# Shaping an antibody interface against a Lar-family protein

The target is a Lar-family restriction alleviation protein from Acinetobacter.

Target sequence: MDFQNIIKARQAITDKHGTKKPQLTFGGEMPCPICDKGTLGYQISAVNGHINASCETEECVHWME

Starting antibody Fv, numbered sequentially along each chain: VH: QVQLVQSGAEVKKPGASVKVSCKASGYTSTTDYIHWVRQAPGQRLEWMGWILPEYGMTRYSQKFQDRVTITRDTSTTTAYMELSSLRSEDTAVYYCALLRVTDDGYTIDIWGQGTMVTVSS VL: DIVMTQSPDSLAVSLGERATINCKSSQSLLSSNVKKNALAWYQQKPGQPPNLLIYWESTRASGVPDRFSGSGSGTDFTLTISSLQAEDVAVYYCHQLYSETTTFGGGTKVEIK

Structure prediction before any mutation:
Amino acid sequence: MDFQNIIKARQAITDKHGTKKPQLTFGGEMPCPICDKGTLGYQISAVNGHINASCETEECVHWME
Amino acid sequence: QVQLVQSGAEVKKPGASVKVSCKASGYTSTTDYIHWVRQAPGQRLEWMGWILPEYGMTRYSQKFQDRVTITRDTSTTTAYMELSSLRSEDTAVYYCALLRVTDDGYTIDIWGQGTMVTVSS
Amino acid sequence: DIVMTQSPDSLAVSLGERATINCKSSQSLLSSNVKKNALAWYQQKPGQPPNLLIYWESTRASGVPDRFSGSGSGTDFTLTISSLQAEDVAVYYCHQLYSETTTFGGGTKVEIK
């Protein structure tokens, strides 16, 4: 997996939601900042603020924290 | 401007653990990663893992994942690397290094001074 | 893990002559977003941490002399020291930062002939 894509996608999520862990674990989605074609789906943990994310576009970006 | 200052040299016996600290001074960004890299005498550089200090997110080398734990203390801007079940082949200099993220990419350009860990019976 | 293979293991070069160090990756290091290979070169002298020379294949780090240059084709990368100086005696490492699990080459020791 291209690490630059993970860095950029993670930044887009934290730009939108801030850097502090949420009070409740939640999911979200946004237009993928990497491919501009797909939807980036993600979940942010209330326990530690960790992010799991995946783009619907094949071979674009995905990671688990 | 940014400096990484590591804790002092350590001598340990086989089976013990060691915890090396890495304190960042100066400006750091919430997008910067701290890497840990070791080098046994006369050997190649070996990546051990990284932490994203803002969240405590870690990744470990498959070689070390069973024995290494990387943590941080947000109040002191300090990262820690703990290596357990030490063996003589763990004798090495342990470095921390800063991966700095910019709009156009990333690089590792700032290294701590290194911490010598000697494991002997 | 991406395997990085350096050659030669050691190299002896006369002062003022060209030193060439090769590095090969087991897969592409091309970042589609940056459109450059995520490949760095470090210089390390005894008792010192590594010092960054080149990043993103060919970009010279601040303060690094013009005699150091990086290039590549596919998965083959080259560090060139165009006119070796006495202070260039060191071990040189290539380093891939393409994946989140980065890896170093085995190093190339450069000596004066």

All structures and changes in binding described here are computed predictions, not measurements.

## Trial 1: heavy-chain Y33F + E54D

Heavy-chain Y33 rests against target F3, and heavy-chain E54 against target T19. Relative to the parent sequence, here the starting antibody, the variant is predicted to bind worse and is dropped.

No reliable bound structure emerges, so contacts cannot explain the loss. Removing a hydroxyl and shortening an acid look like mild changes, but chemical similarity does not guarantee tolerance.

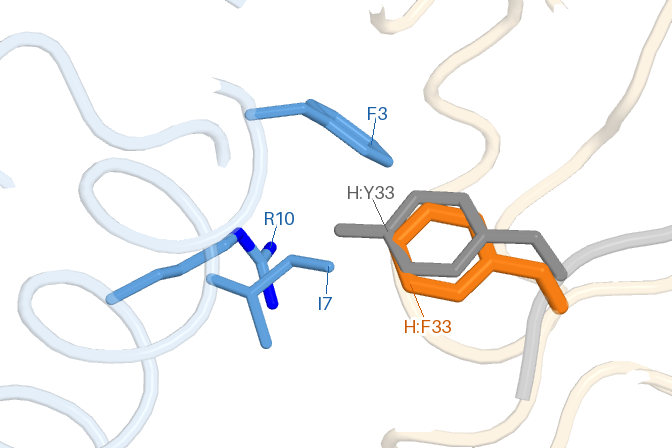
Heavy-chain Y33F with target F3, I7 and R10; close-ups show the old side chain in gray, the new in orange and target residues in blue. Only one of the repeated predictions is pictured each time, with dashes for its possible hydrogen bonds; the text goes by what most predictions agree on, which may be fewer bonds.

## Trial 2: heavy-chain L52Y + light-chain L97A

Heavy-chain L52 lies against target R10, while light-chain L97 grazes target F3. The predicted effect is a decrease in binding, so the parent sequence stays.

The variant cannot be placed confidently on the target. Tyrosine might crowd target R10, or alanine might leave a cavity, but the two effects cannot be separated.

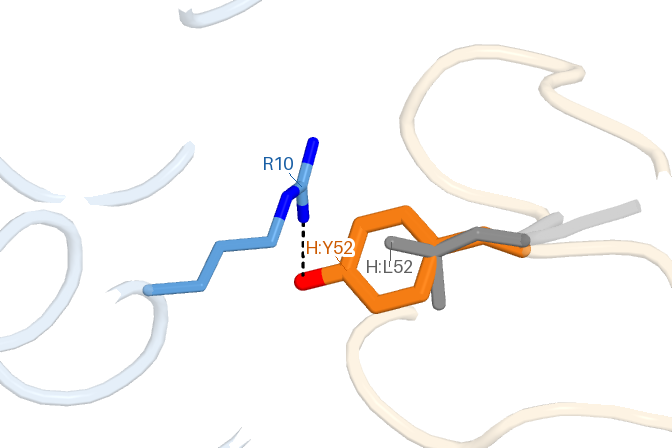
Heavy-chain L52Y with target R10.

## Trial 3: heavy-chain M57S + light-chain W56F

Heavy-chain M57 touches target E65, and light-chain W56 has no lasting target contact. The variant is predicted to gain affinity and becomes the parent sequence.

Heavy-chain S57 keeps the contact with target E65 and adds a hydrogen bond to it. Light-chain F56 settles against target Q4, where heavy-chain Y106 trades packing for a backbone hydrogen bond. A hydroxyl plausibly suits a carboxylate better than methionine does, and the smaller ring may fit more easily. Either change could be responsible.

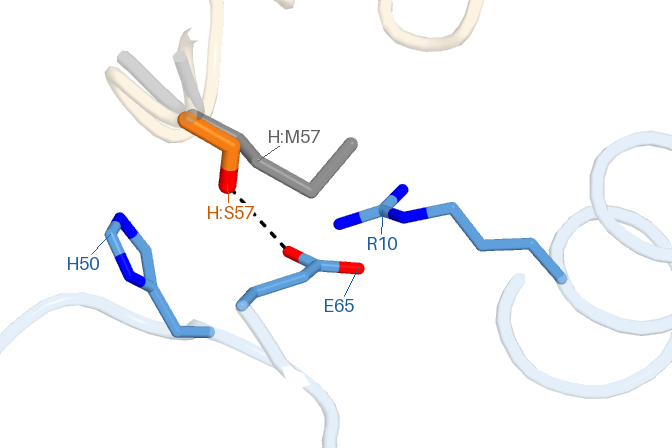
Heavy-chain M57S with target R10, H50 and E65.

## Trial 4: heavy-chain T31N + light-chain N33S

Heavy-chain T31 touches and hydrogen-bonds to target Q11. Light-chain N33 does the same with target K8 and also bonds to the backbone of target I34. Of the parent sequence and the variant, the better predicted binder is the variant, and both changes are kept.

Heavy-chain N31 hydrogen-bonds to target R10, Q11 and T14. An amide both donates and accepts hydrogen bonds, which may suit this polar stretch of helix. Light-chain S33 switches to target N5, making backbone and side-chain bonds, and heavy-chain Y55 gains a bond to the backbone of target T19.

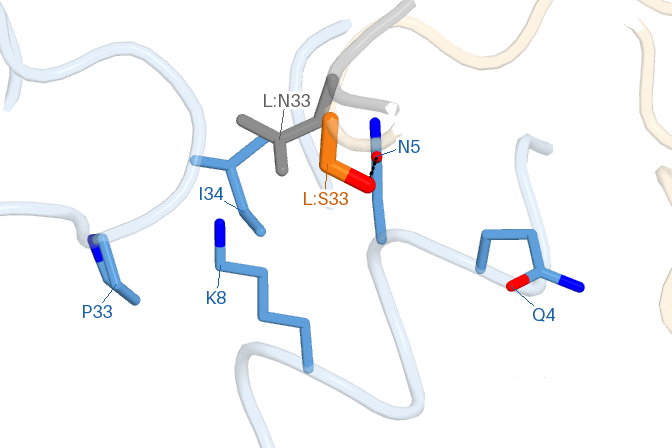
Light-chain N33S with target Q4, N5, K8, P33 and I34.

## Trial 5: heavy-chain Y33V + Y106R

Heavy-chain Y33 now covers target F3 and I7. Heavy-chain Y106 lies against target Q4 and I7, with a backbone hydrogen bond to the former. Relative to the parent sequence, the variant is expected to bind far worse, and it is discarded.

There is no dependable model of this complex. Valine may be too short to cover the hydrophobic patch, and arginine would bring positive charge near target K8, but both ideas are conjecture.

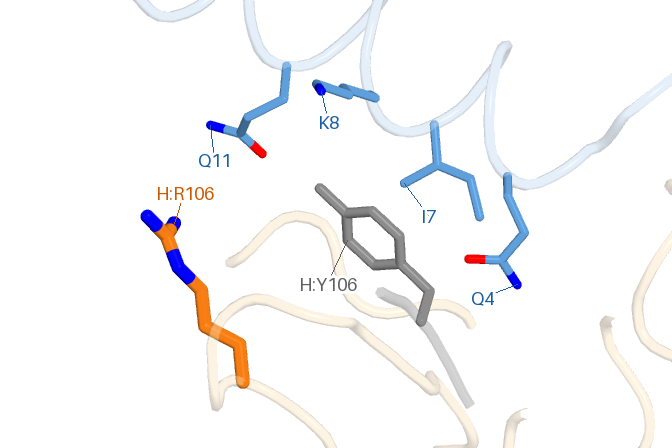
Heavy-chain Y106R, laid onto the parent's pose, with target Q4, I7, K8 and Q11.

## Trial 6: heavy-chain N31E + light-chain S31R

Heavy-chain N31 hydrogen-bonds to target R10, Q11 and T14. Light-chain S31 bonds to target D2 and touches target Q4. The computed effect is a large decrease in binding, and neither change is kept.

The binding geometry is uncertain. On paper, each new charge complements a target neighbor, R10 or D2. Perhaps the longer side chains cannot fit where short ones make close hydrogen bonds.

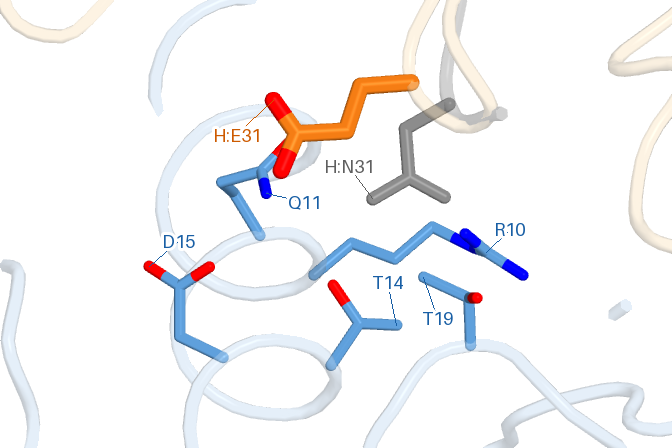
Heavy-chain N31E, laid onto the parent's pose, with target R10, Q11, T14, D15 and T19.

## Trial 7: light-chain S33N + E100I

Light-chain S33 hydrogen-bonds to target N5, and light-chain E100 leans on target F3. The variant is expected to lose affinity, so the parent sequence stands.

The restored asparagine returns to target K8 and gives up target N5, while isoleucine still touches target F3. This agrees with trial 4 in suggesting that bonds to target N5 are the more useful, although isoleucine may carry its own cost.

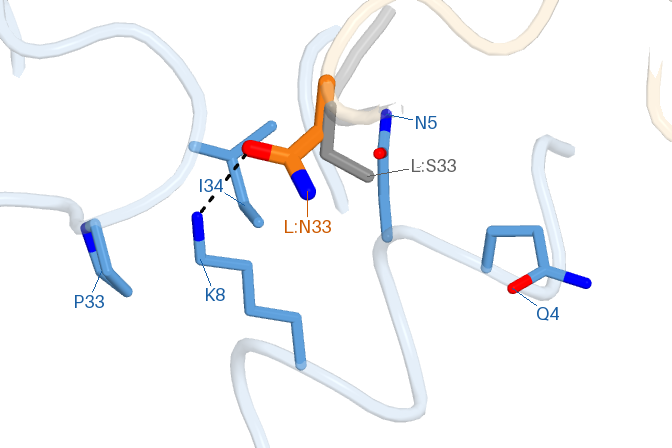
Light-chain S33N with target Q4, N5, K8, P33 and I34.

## Trial 8: heavy-chain T28I + Y33I + L99M

In the heavy chain, T28 makes no persistent target contact, Y33 touches target F3 and I7, and L99 touches target I7. Between parent and variant, the prediction favors the variant, which becomes the parent sequence.

Heavy-chain I28 stays out of contact, I33 keeps both of tyrosine's partners, and M99 meets target F3 instead of I7. Heavy-chain N31 adds packing against target R10. Isoleucine and flexible methionine may together fit the hydrophobic patch more closely. Phenylalanine and valine at heavy-chain 33 appear in variants predicted to be weaker, but with different companion changes, so no simple size rule follows.

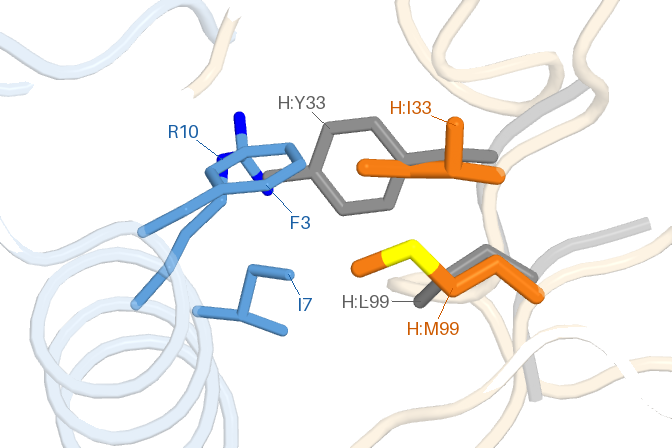
Heavy-chain Y33I + L99M with target F3, I7 and R10.

## Trial 9: light-chain S33R + Y98W

Light-chain S33 bonds to target N5 and now touches target I34. Light-chain Y98 rests on target D2 and shares a backbone-to-backbone hydrogen bond with target F3. Relative to the parent sequence, the variant is predicted to bind worse and is set aside.

Tryptophan keeps tyrosine's contacts and adds target M1. Arginine forms a salt bridge with target D36, bonds to the backbone of target P33 and touches target K8 and I34. However, it retains only the backbone bond to target N5, and its charge sits close to that of target K8. Repulsion may outweigh the added contacts.

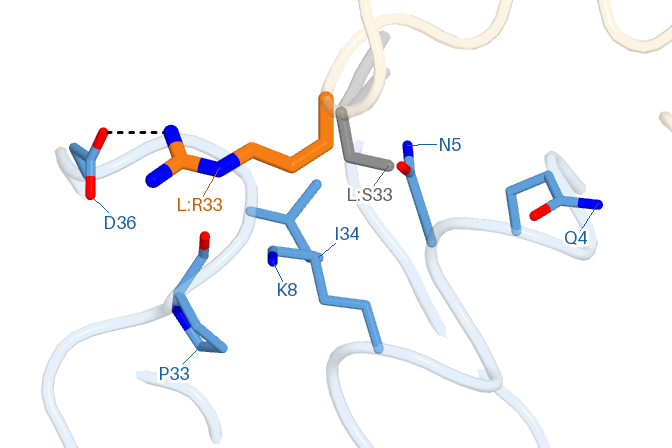
Light-chain S33R with target Q4, N5, K8, P33, I34 and D36.

## Trial 10: heavy-chain N31D + heavy-chain S57M + light-chain F56W

Heavy-chain N31 bonds to target R10, Q11 and T14, heavy-chain S57 bonds to target H50 and E65, and light-chain F56 touches target Q4. Modelled binding shows a large decrease, and the parent sequence is retained.

Aspartate holds only target Q11, despite the positive target R10 nearby. Methionine loses serine's hydrogen bonds, and tryptophan leaves target Q4. Packing shifts elsewhere too, with heavy-chain L52 losing target R10. Undoing trial 3 and thinning the bonds to the helix probably both contribute.

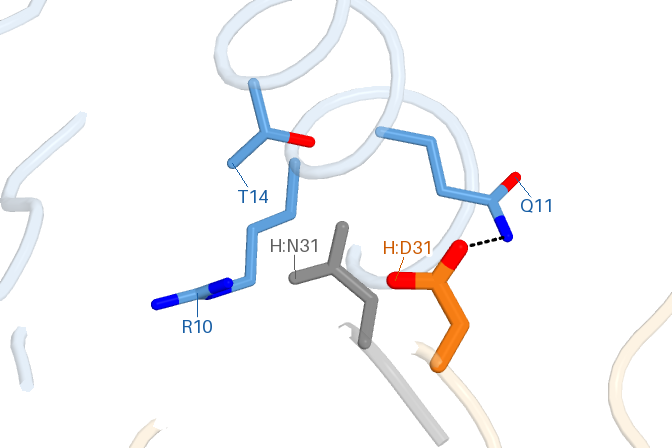
Heavy-chain N31D with target R10, Q11 and T14.

## Trial 11: heavy-chain S29G + light-chain S33G

Heavy-chain S29 only brushes target Q11, while light-chain S33 bonds to target N5 and touches target I34. Of parent and variant, neither is clearly the better predicted binder, so the parent sequence stays.

Heavy-chain G29 has no stable target contact. Light-chain G33 makes backbone hydrogen bonds to target N5 and K8, and light-chain S31 picks up a bond to target N5. These may compensate for the missing hydroxyl, suggesting that smallness matters more at light-chain 33 than serine itself.

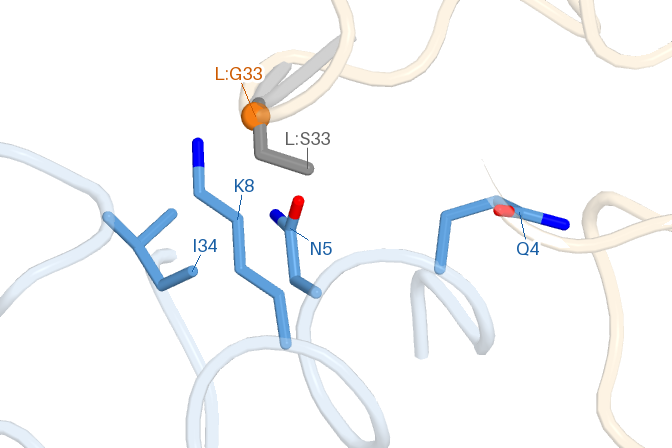
Light-chain S33G with target Q4, N5, K8 and I34.

## Trial 12: heavy-chain S57Y + heavy-chain Y106I + light-chain S99L

Heavy-chain S57 bonds to target H50 and E65. Heavy-chain Y106 touches target I7 and makes a backbone bond to target Q4, while light-chain S99 skims target M1 and F3. The variant is predicted to lose much affinity and is dropped.

Heavy-chain Y57 exchanges serine's hydrogen bonds for one to the backbone of target M64. Heavy-chain I106 keeps the backbone bond and touches target F3, Q4 and I7, while heavy-chain I33 loses target I7. Light-chain L99 remains peripheral. As in trial 10, losing serine's bonds is a plausible cost, and removing the ring at heavy-chain 106 may be another.

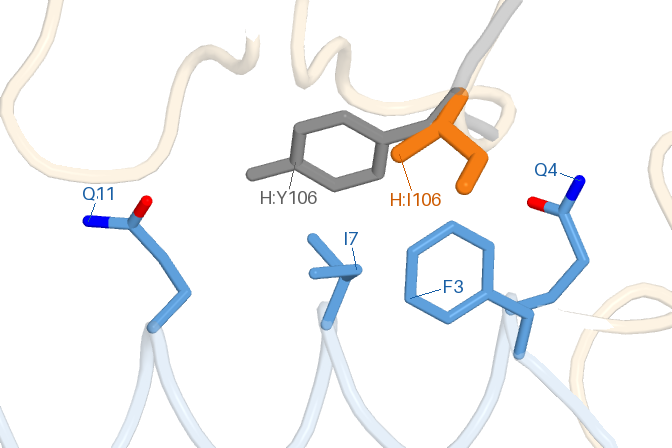
Heavy-chain Y106I with target F3, Q4, I7 and Q11.

## Trial 13: heavy-chain Y106L + light-chain Y98E

Heavy-chain Y106 rests on target I7 and light-chain Y98 on target D2, with backbone bonds to target Q4 and F3 respectively. Of the two designs, the parent sequence is by far the better predicted binder and is kept.

Both backbone bonds survive, and leucine touches target F3, Q4 and I7. Glutamate, however, places a negative charge beside target D2, making repulsion a likely cause. Leucine may share the blame, since every variant so far lacking heavy-chain Y106 has much weaker predicted binding.

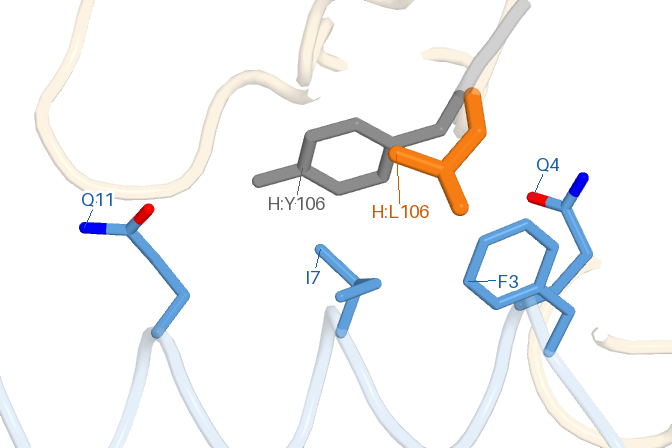
Heavy-chain Y106L with target F3, Q4, I7 and Q11.

## Trial 14: light-chain S32D + A38Q + F56L

In the light chain, S32 hydrogen-bonds to target N5 and makes a backbone bond to target D2, A38 has no regular target partner, and F56 touches target Q4. The prediction is a large decrease in binding, so none of the changes carries forward.

Aspartate loses target N5 and puts another negative charge near target D2. Glutamine bonds to target Q4, but leucine loses contact with it. Across the interface, heavy-chain N31 lets go of target R10 and T14. Repulsion may again contribute, possibly by shifting how the target sits.

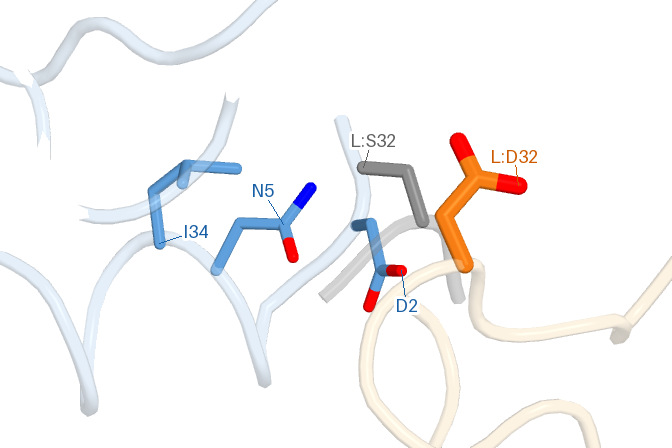
Light-chain S32D with target D2, N5 and I34.

## Trial 15: heavy-chain G105L + light-chain S31P + light-chain S99V

Light-chain S31 bonds to target D2 and touches target Q4. Heavy-chain G105 grazes target Q4, and light-chain S99 grazes target M1 and F3. Relative to the parent sequence, the variant is expected to bind far worse and is discarded.

Leucine and valine remain marginal contacts. Proline still touches target Q4 but, having neither a hydroxyl nor a backbone NH, cannot donate a hydrogen bond to target D2. Light-chain V34 also loses target Q4. The missing bond is a likely cost, though adding proline and removing glycine could also strain the loops.

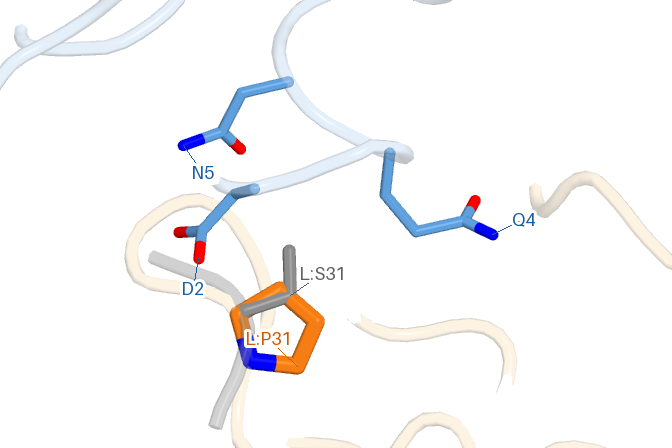
Light-chain S31P with target D2, Q4 and N5.

## Trial 16: heavy-chain T30A + light-chain L97Y

Heavy-chain T30 sits against target T19, and light-chain L97 now makes a backbone hydrogen bond to target Q4. The variant is predicted to gain affinity, and both changes are kept.

Alanine preserves the contact with target T19, while tyrosine loses the backbone bond and only brushes target F3 and Q4. These contacts do not explain the improvement.

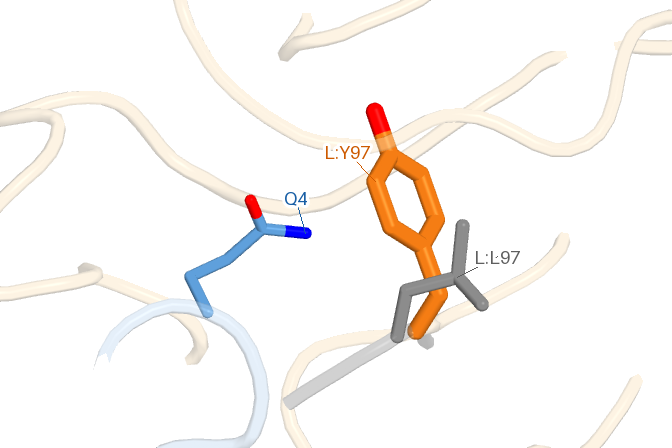
Light-chain L97Y with target Q4.

## The resulting design

The trial 16 variant is the best overall and is predicted to bind far better than the starting antibody, with a confidently modelled interface. It carries heavy-chain T28I + T30A + T31N + Y33I + M57S + L99M and light-chain N33S + W56F + L97Y.

Final sequence: VH: QVQLVQSGAEVKKPGASVKVSCKASGYISANDIIHWVRQAPGQRLEWMGWILPEYGSTRYSQKFQDRVTITRDTSTTTAYMELSSLRSEDTAVYYCALMRVTDDGYTIDIWGQGTMVTVSS VL: DIVMTQSPDSLAVSLGERATINCKSSQSLLSSSVKKNALAWYQQKPGQPPNLLIYFESTRASGVPDRFSGSGSGTDFTLTISSLQAEDVAVYYCHQYYSETTTFGGGTKVEIK

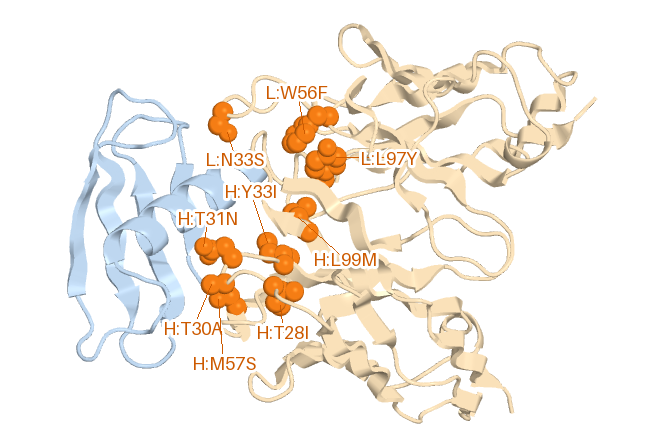
The whole final complex, with the target in pale blue, the antibody in pale orange and side chains that differ from the start as orange spheres.

## What this target wants from a binder

Every trial combines changes, so preferences at single positions are inferences.

Around target F3 and I7, the predictions favor hydrophobic cover from heavy-chain I33, W50, M99 and Y106, with light-chain E100 also lying against target F3. They favor keeping heavy-chain Y106 over arginine, isoleucine or leucine.

Along target D2, Q4 and N5, they favor small hydrogen-bonding residues at light-chain 31, 32 and 33. Serine serves at each, and glycine appears tolerated at the last. Aromatic light-chain F56 and Y98 supply packing against target Q4 and D2 respectively.

On the remaining polar surface, they favor a neutral amide at heavy-chain 31 for target R10, Q11 and T14, and a small hydroxyl side chain at heavy-chain 57 for target H50 and E65. Heavy-chain L52 supports target R10. Heavy-chain Y55 bonds to target T19 and H50, and heavy-chain R59 to target M64, though these two, like heavy-chain W50, are never varied.

The predictions disfavor acids at light-chain 32 and 98 beside target D2, arginine at light-chain 33 beside target K8, and proline or arginine at light-chain 31. They also disfavor acids at heavy-chain 31 and bulky residues at heavy-chain 57. Overall, they favor a closely fitted hydrophobic center bordered by short, neutral hydrogen-bonding side chains.